# Reading an antibody interface on a PqqD family protein

The target is a PqqD family protein from *Priestia*, possibly a single domain of it.

Target sequence: MTSYIQKGGYEVMEVDSEWVVLNPQAYTVTTLNEVGGYCWKVIENKKTLAEIIKAVAAYYNTEAELIKGDIQHFLNKLIDCGLVEQYAS

The binder is an antibody Fv, numbered sequentially along each chain.

Starting sequences: VH: EVQLVESGAEVKKPGSSVKVSCKASGDTFSRYGYSWVRQAPGQGLEWMGGILDLFDMINYAQKFQGRVTITADESTSTAYMELSSLRSEDTAVYYCARDTPTDSDDSDLRIAMGVWGQGTTVTVSS VL: QSALTQPASVSGSLGQSVTISCTGSSSDVGRLRYVSWYQQHPGKAPNLMIYDTNRASGVSNRFSGSKSGNTASLTISGLQAEDEADYYCSSPAGYDYDVFGGGTKLTVL

Modelled complex:
Amino acid sequence: MTSYIQKGGYEVMEVDSEWVVLNPQAYTVTTLNEVGGYCWKVIENKKTLAEIIKAVAAYYNTEAELIKGDIQHFLNKLIDCGLVEQYAS
Amino acid sequence: EVQLVESGAEVKKPGSSVKVSCKASGDTFSRYGYSWVRQAPGQGLEWMGGILDLFDMINYAQKFQGRVTITADESTSTAYMELSSLRSEDTAVYYCARDTPTDSDDSDLRIAMGVWGQGTTVTVSS
Amino acid sequence: QSALTQPASVSGSLGQSVTISCTGSSSDVGRLRYVSWYQQHPGKAPNLMIYDTNRASGVSNRFSGSKSGNTASLTISGLQAEDEADYYCSSPAGYDYDVFGGGTKLTVL
């Protein structure tokens, strides 16, 4: 079972329900919309994929199976750009 | 079947900018990631940055940070890459590529670039 | 400079097998858990061959991918003339890695 958590050391701003994540080590900026920002906020603490999907589905009043693929895709992109750590449990 | 069609070849002067478009057909544009990859003559592939439109997630390779801007227009299913302050070293073929999500039940799977545009030749010469 | 190291060239005879290596420059073993392979013929866009250990749709079973430690390998068995191309390994970009290796030119003798 895989868990996800934000990497530490980033600066984060929220402006008009959009999010900006600053990576001071790489001097890069990642921007996210409201849904992406909510997912990012959910993983301030370590969460499993199932926990993340449940939280997002509840927040947007939708079914978990409809968003599972989208959430997994997004998490993989965050890992790829170095913003999220993945743990096997 | 999805296809990625890029804009036509460009000839540019040093110091100017170029904006290349990549129109996707036959898919749900916002649910896929789109990357920009360039290849200078006789050289290897170089990833520049990408966008995942559903989340408006945009990121750039460190080498291009500050010179590249990646955007998307969901209404036309088109991704854009603009490279500013052009130099002769920016002469290259610029590809767009769509990542193809793998089986969602395997959390260790990474996304690979499964569909590629035909490439846009950008020549920077004085 | 690429963080993924590939040999500049490899060669093999028709019908033989060849293996192309892709080694991460980091001591972090997890950096190569997911490697993809692309084939590129002259003047053409790259074509996805392998993602992790799976063949992309339509790719011959003569192509296989494997990984051990910090090295990924693409093996092409039963070499054919059309296999002559450039091959790139890829690991998704983080701020510590390039996405693509430097590429390997395969010559079929």

The site centers on the target helix spanning K68 to C81. Beside it lie another helix bearing V35, G36 and C39, and a strand leading through T30 and L32 to N33. Below, binder positions are marked heavy-chain or light-chain; other residues are the target's.

All structures, and all judgments of stronger, weaker or unchanged binding, are computed rather than measured.

## The hydrophobic patch and the helix end

Does changing heavy-chain F to E at position 55, M to L at 57 and L to N at 109 weaken binding? Yes, predicted binding falls far below the start, which is kept.

Originally, heavy-chain F55 rests against V35, G36, D70, I71 and F74, heavy-chain M57 covers a patch including L32, F74 and L78, and the heavy-chain L109 backbone hydrogen-bonds to N76. The variant cannot be placed reliably. Burying a charge among hydrophobic residues is a plausible cause, though no change is isolated.

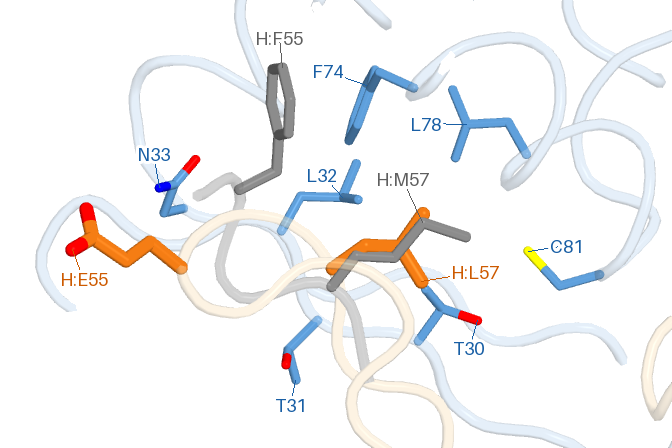
Heavy-chain M to L at 57 and F to E at 55 near L32, N33, F74 and L78, with old side chains gray, new ones orange and target residues blue. Throughout, dashed lines are the polar contacts of just the one model drawn; the text follows the consensus of the predictions, so the two can differ.

Would light-chain Y to W at position 97 strengthen the binder's grip? Yes, predicted binding strengthens greatly, making this the best design so far.

The tyrosine has no consistent contact. Tryptophan lies against K77, D80 and C81 and hydrogen-bonds to the K77 backbone. Its larger ring apparently reaches the helix end, outweighing a lost hydrogen bond between heavy-chain R31 and H73.

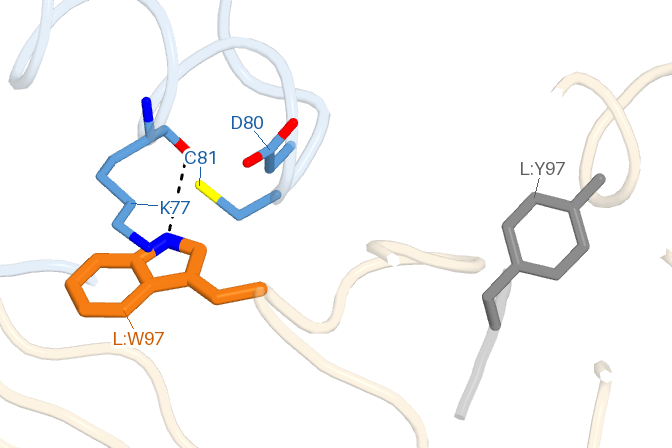
Light-chain Y to W at 97 beside K77, D80 and C81, with the old binder overlaid on the new pose.

Does the variant with heavy-chain R to L at position 31, F to Y at 55 and N to Q at 59 retain less affinity than the best design so far? Yes, it is predicted to retain far less, and is dropped.

Leucine forfeits a salt bridge to D70. Tyrosine keeps most of phenylalanine's contacts but brings a hydroxyl into hydrophobic surroundings. Either could be costly, and new hydrogen bonds, including glutamine's to T30, do not compensate.

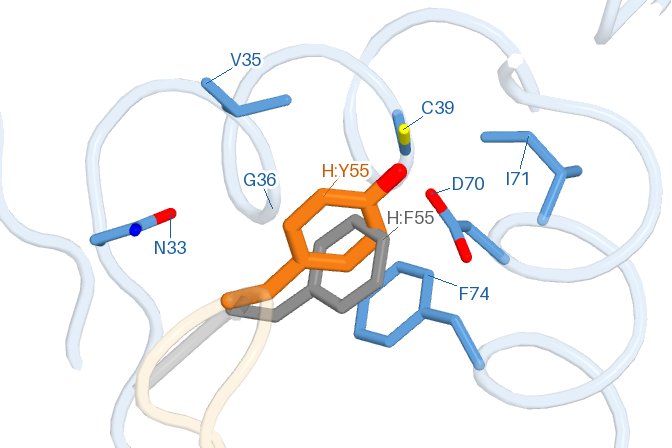
Heavy-chain F to Y at 55 among V35, G36, I71 and F74.

How would heavy-chain F to N at position 55 and D to Y at 108, with light-chain Y to A at 95, change engagement? Modelled engagement weakens sharply, and the variant is set aside.

Beforehand, heavy-chain D108 only grazes Q72 and light-chain Y95 leans on A26. No dependable structure emerges afterward, but removing the extensively packed phenylalanine is the likeliest explanation.

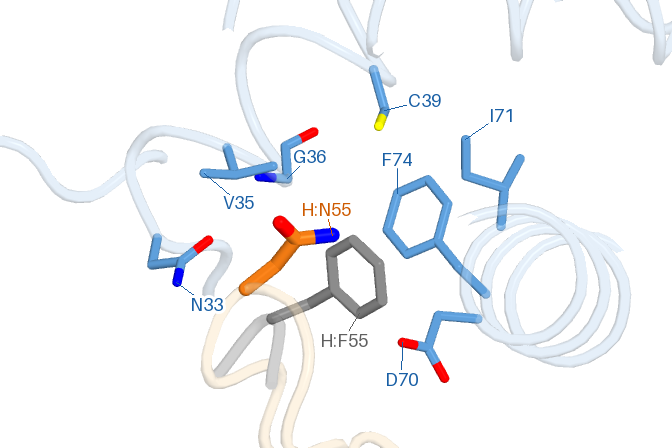
Heavy-chain F to N at 55 among V35, G36, I71 and F74.

## The helix flank and the neighboring strand

True or false: the variant with heavy-chain D to I at position 53, S to D at 107 and I to Y at 111 binds less tightly than the best design so far. False; it is predicted to bind more tightly, and all three changes carry forward.

None of these positions holds a stable contact just beforehand. Now aspartate forms a salt bridge with K68 and a backbone hydrogen bond to Q72, while tyrosine meets H73. The new isoleucine stays off the target. Individual contributions remain unresolved here.

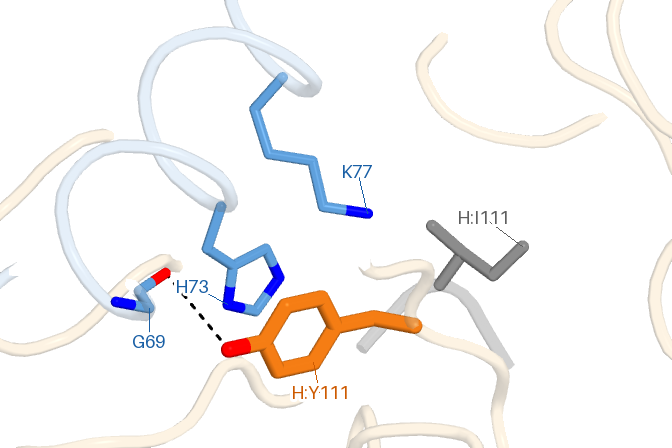
Heavy-chain I to Y at 111 near G69, H73 and K77.

Does heavy-chain D to G at position 56, with light-chain A to G at 93, weaken binding? No, computed binding strengthens, and both changes are kept.

The aspartate touches N33 but sits near the likewise negative E18. Glycine may relieve that repulsion and let the loop settle: heavy-chain I58 gains a backbone hydrogen bond with T31. Light-chain G93 merely brushes D80, though it could contribute.

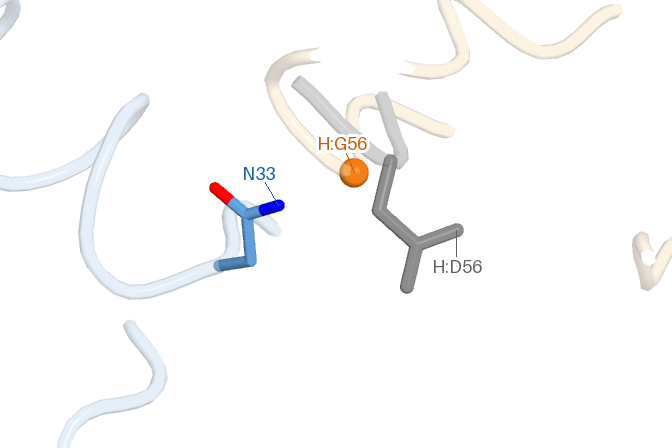
Heavy-chain D to G at 56 beside N33.

Would light-chain R to K at position 33 strengthen the grip? No, predicted binding stays roughly where it was, so arginine remains. It hardly reaches I79, and lysine makes no lasting contact, suggesting little is at stake.

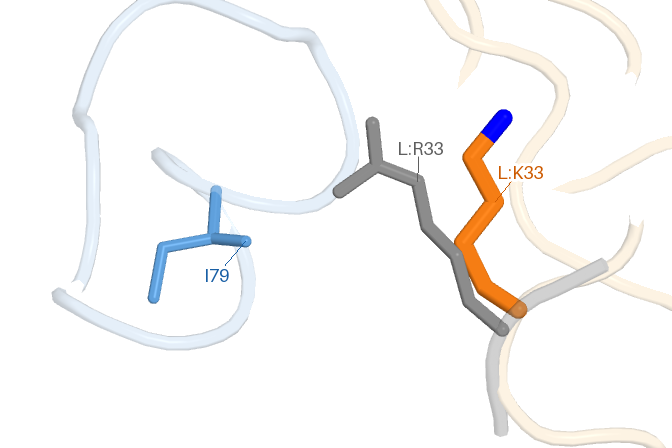
Light-chain R to K at 33 near I79.

## Around the target's D70

Does the variant with heavy-chain R to Y at position 31 and L to Y at 54, plus light-chain W to F at 97, retain less affinity? Yes, its expected affinity is lower, and it is dropped.

The D70 salt bridge disappears, and heavy-chain position 54 shifts its packing from D70 to V35. Phenylalanine still touches K77 and C81 but lacks tryptophan's ring NH for bonding to the K77 backbone. Any of these could matter.

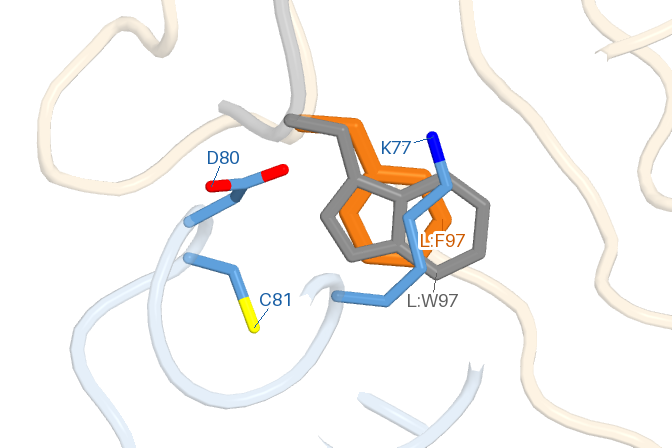
Light-chain W to F at 97 beside K77, D80 and C81.

How would heavy-chain L to I at position 54 and Y to P at 111 change engagement? Predicted engagement is essentially unchanged, and neither is adopted.

Isoleucine preserves leucine's contact with D70 and backbone hydrogen bond to N33. Proline still meets H73, so tyrosine's hydrogen bond to the G69 backbone seems dispensable.

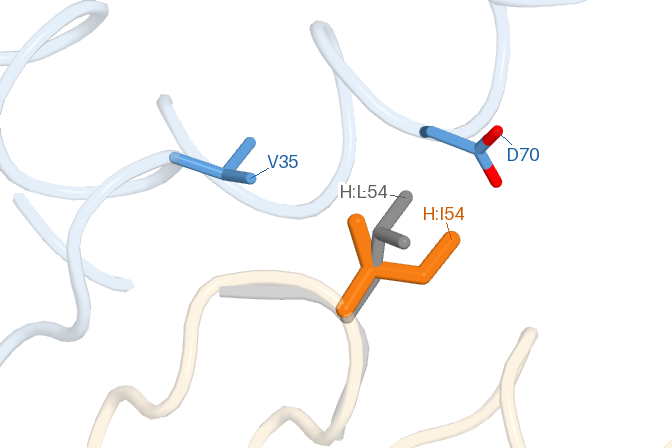
Heavy-chain L to I at 54 near V35 and D70.

True or false: the variant with heavy-chain R to K at position 31 and Y to H at 32 binds less tightly. False; modelled binding is roughly equal, and the best design so far stands.

Lysine reproduces arginine's salt bridge to D70 and hydrogen bond to the L66 backbone, suggesting either long, positive side chain serves. Neither ring at heavy-chain 32 engages the target steadily.

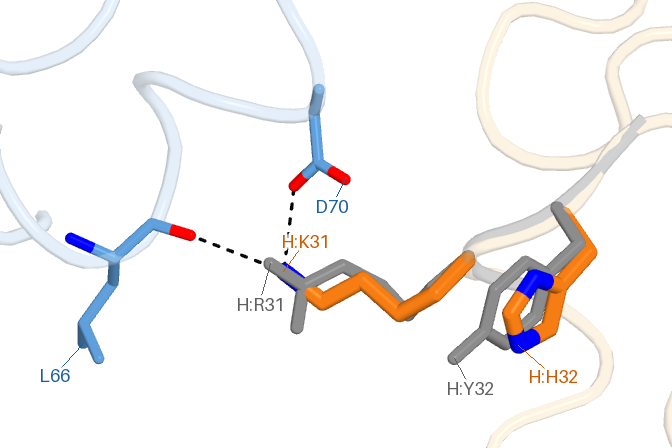
Heavy-chain R to K at 31 and Y to H at 32, with L66 and D70.

## The helix face around H73 and N76

Does heavy-chain R to N at position 110 weaken binding? No, predicted binding looks unaffected, and arginine stays.

Asparagine gives up arginine's packing and hydrogen bond with N76. Meanwhile, heavy-chain Y111 picks up N76 and light-chain Y34 bonds to D80, possibly compensating.

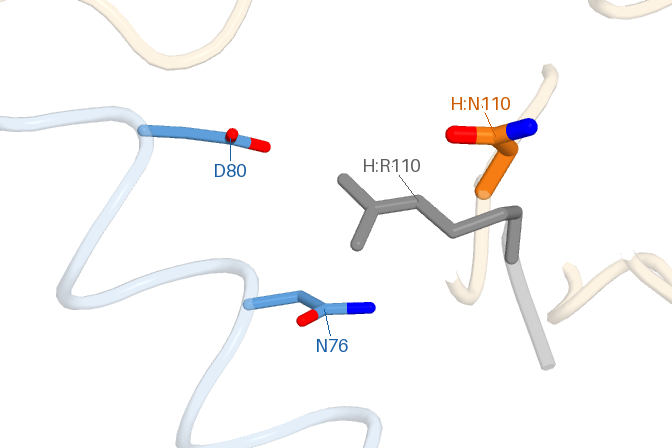
Heavy-chain R to N at 110 near N76 and D80.

Would heavy-chain R to Q at position 110, with light-chain Y to F at 95, strengthen the grip? No, computed binding holds about level, and neither change is kept.

Glutamine scarcely reaches N76, while phenylalanine keeps the A26 contact but loses N23. The lost contacts appear to add little.

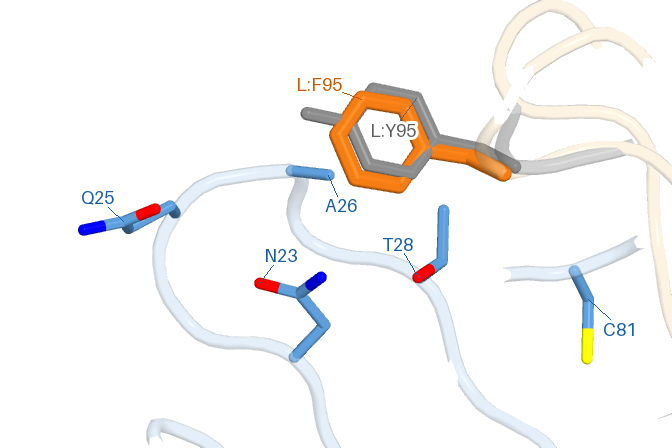
Light-chain Y to F at 95 near N23, Q25 and A26.

Does the variant with heavy-chain Y to I at position 111 retain less affinity? No, it is predicted to retain about the same, and tyrosine stays.

Isoleucine loses the G69 hydrogen bond but still rests on H73. Since this restores the starting residue, the earlier three-change gain may owe more to its companions, perhaps heavy-chain D107.

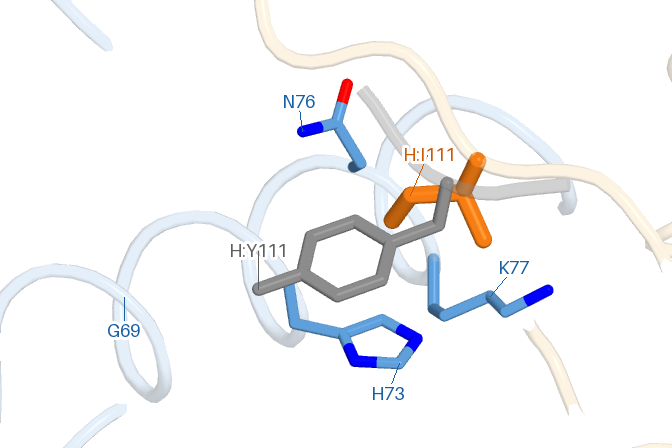
Heavy-chain Y to I at 111 near G69, H73 and N76.

How would heavy-chain R to A at position 31 and G to Y at 33, with light-chain G to N at 94, change engagement? Modelled engagement weakens, and the variant is dropped.

Alanine cannot keep arginine's bonds to D70 and L66, and asparagine loses glycine's backbone hydrogen bond with G82. Tyrosine's new contact with K77 apparently cannot offset these losses.

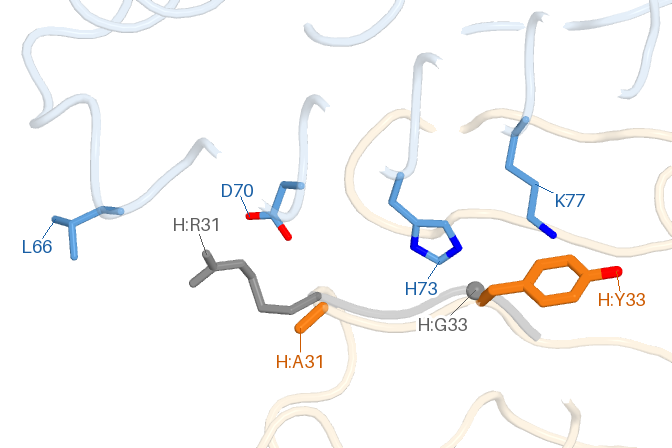
Heavy-chain R to A at 31 and G to Y at 33, with L66, D70, H73 and K77.

True or false: the variant with heavy-chain L to T at position 52 and Y to I at 111 binds less tightly. True, predicted binding is weaker, and neither change is kept.

Leucine nestles against H73 and F74, whereas the shorter, more polar threonine only skims H73 and K77. The isoleucine change is neutral alone, so lost packing at heavy-chain 52 is the probable cause.

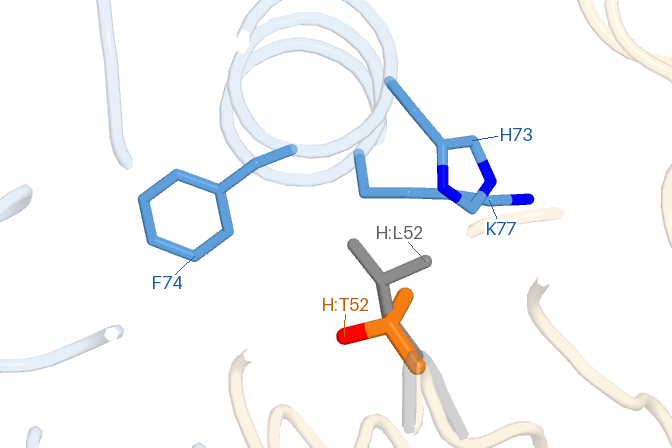
Heavy-chain L to T at 52 beside H73, F74 and K77.

## The heavy-chain loops at the rim

Does heavy-chain Y to A at position 32 weaken binding? No, computed binding looks unaffected, and tyrosine remains. Neither residue makes a consistent target contact, which probably explains the tolerance.

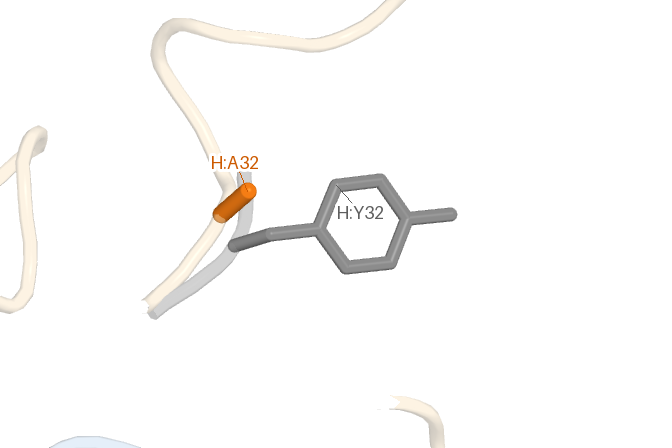
Heavy-chain Y to A at 32, with no target residue close enough to draw.

Would heavy-chain D to Q at position 106 and Y to T at 111 strengthen the grip? No, expected binding barely moves, and neither is adopted.

Glutamine keeps the hydrogen bond to Q72, presumably because it comes from the binder's backbone. Threonine loses the G69 bond but maintains contact with H73.

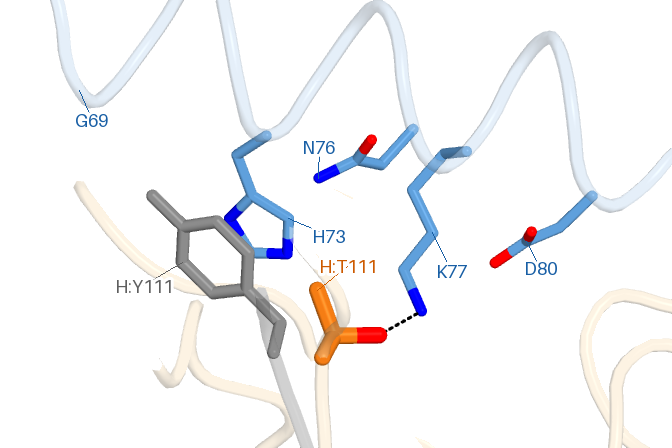
Heavy-chain Y to T at 111 near G69, H73 and N76.

## The whole interface

The best design overall carries heavy-chain I53, G56, D107 and Y111 with light-chain G93 and W97. It is predicted to bind far better than the start, with a confidently modelled interface.

Final sequences: VH: EVQLVESGAEVKKPGSSVKVSCKASGDTFSRYGYSWVRQAPGQGLEWMGGILILFGMINYAQKFQGRVTITADESTSTAYMELSSLRSEDTAVYYCARDTPTDSDDDDLRYAMGVWGQGTTVTVSS VL: QSALTQPASVSGSLGQSVTISCTGSSSDVGRLRYVSWYQQHPGKAPNLMIYDTNRASGVSNRFSGSKSGNTASLTISGLQAEDEADYYCSSPGGYDWDVFGGGTKLTVL

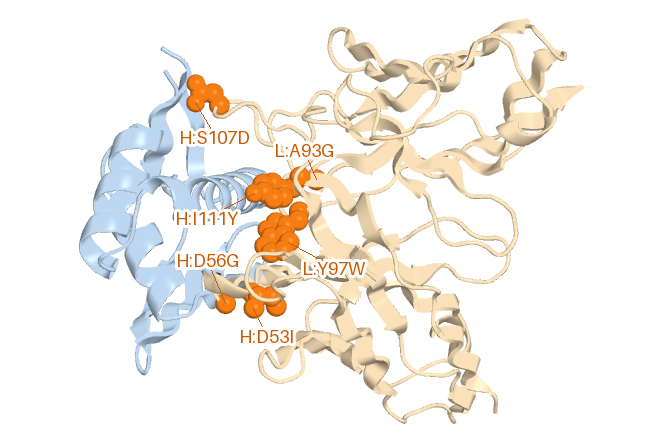
The final complex, with the target pale blue, the binder pale orange and side chains that differ from the start as orange spheres.

The predictions favor a hydrophobic center of heavy-chain L52, F55 and M57 around the target's F74, flanked by light-chain W97 at the helix end and arginine or lysine at heavy-chain 31 facing D70. Evidence for heavy-chain 31, 55 and 57 comes only from contacts and combined changes. Glycines at heavy-chain 56 and light-chain 93 and 94, and aspartate at heavy-chain 107, are also tentatively favored, although the K68 salt bridge is absent from the final model. Heavy-chain 32, 110 and 111 tolerate variety.

The predictions argue against polar replacements at heavy-chain 52 or 55, losing the positive charge opposite D70, placing an acid near E18, and shrinking the ring at light-chain 97.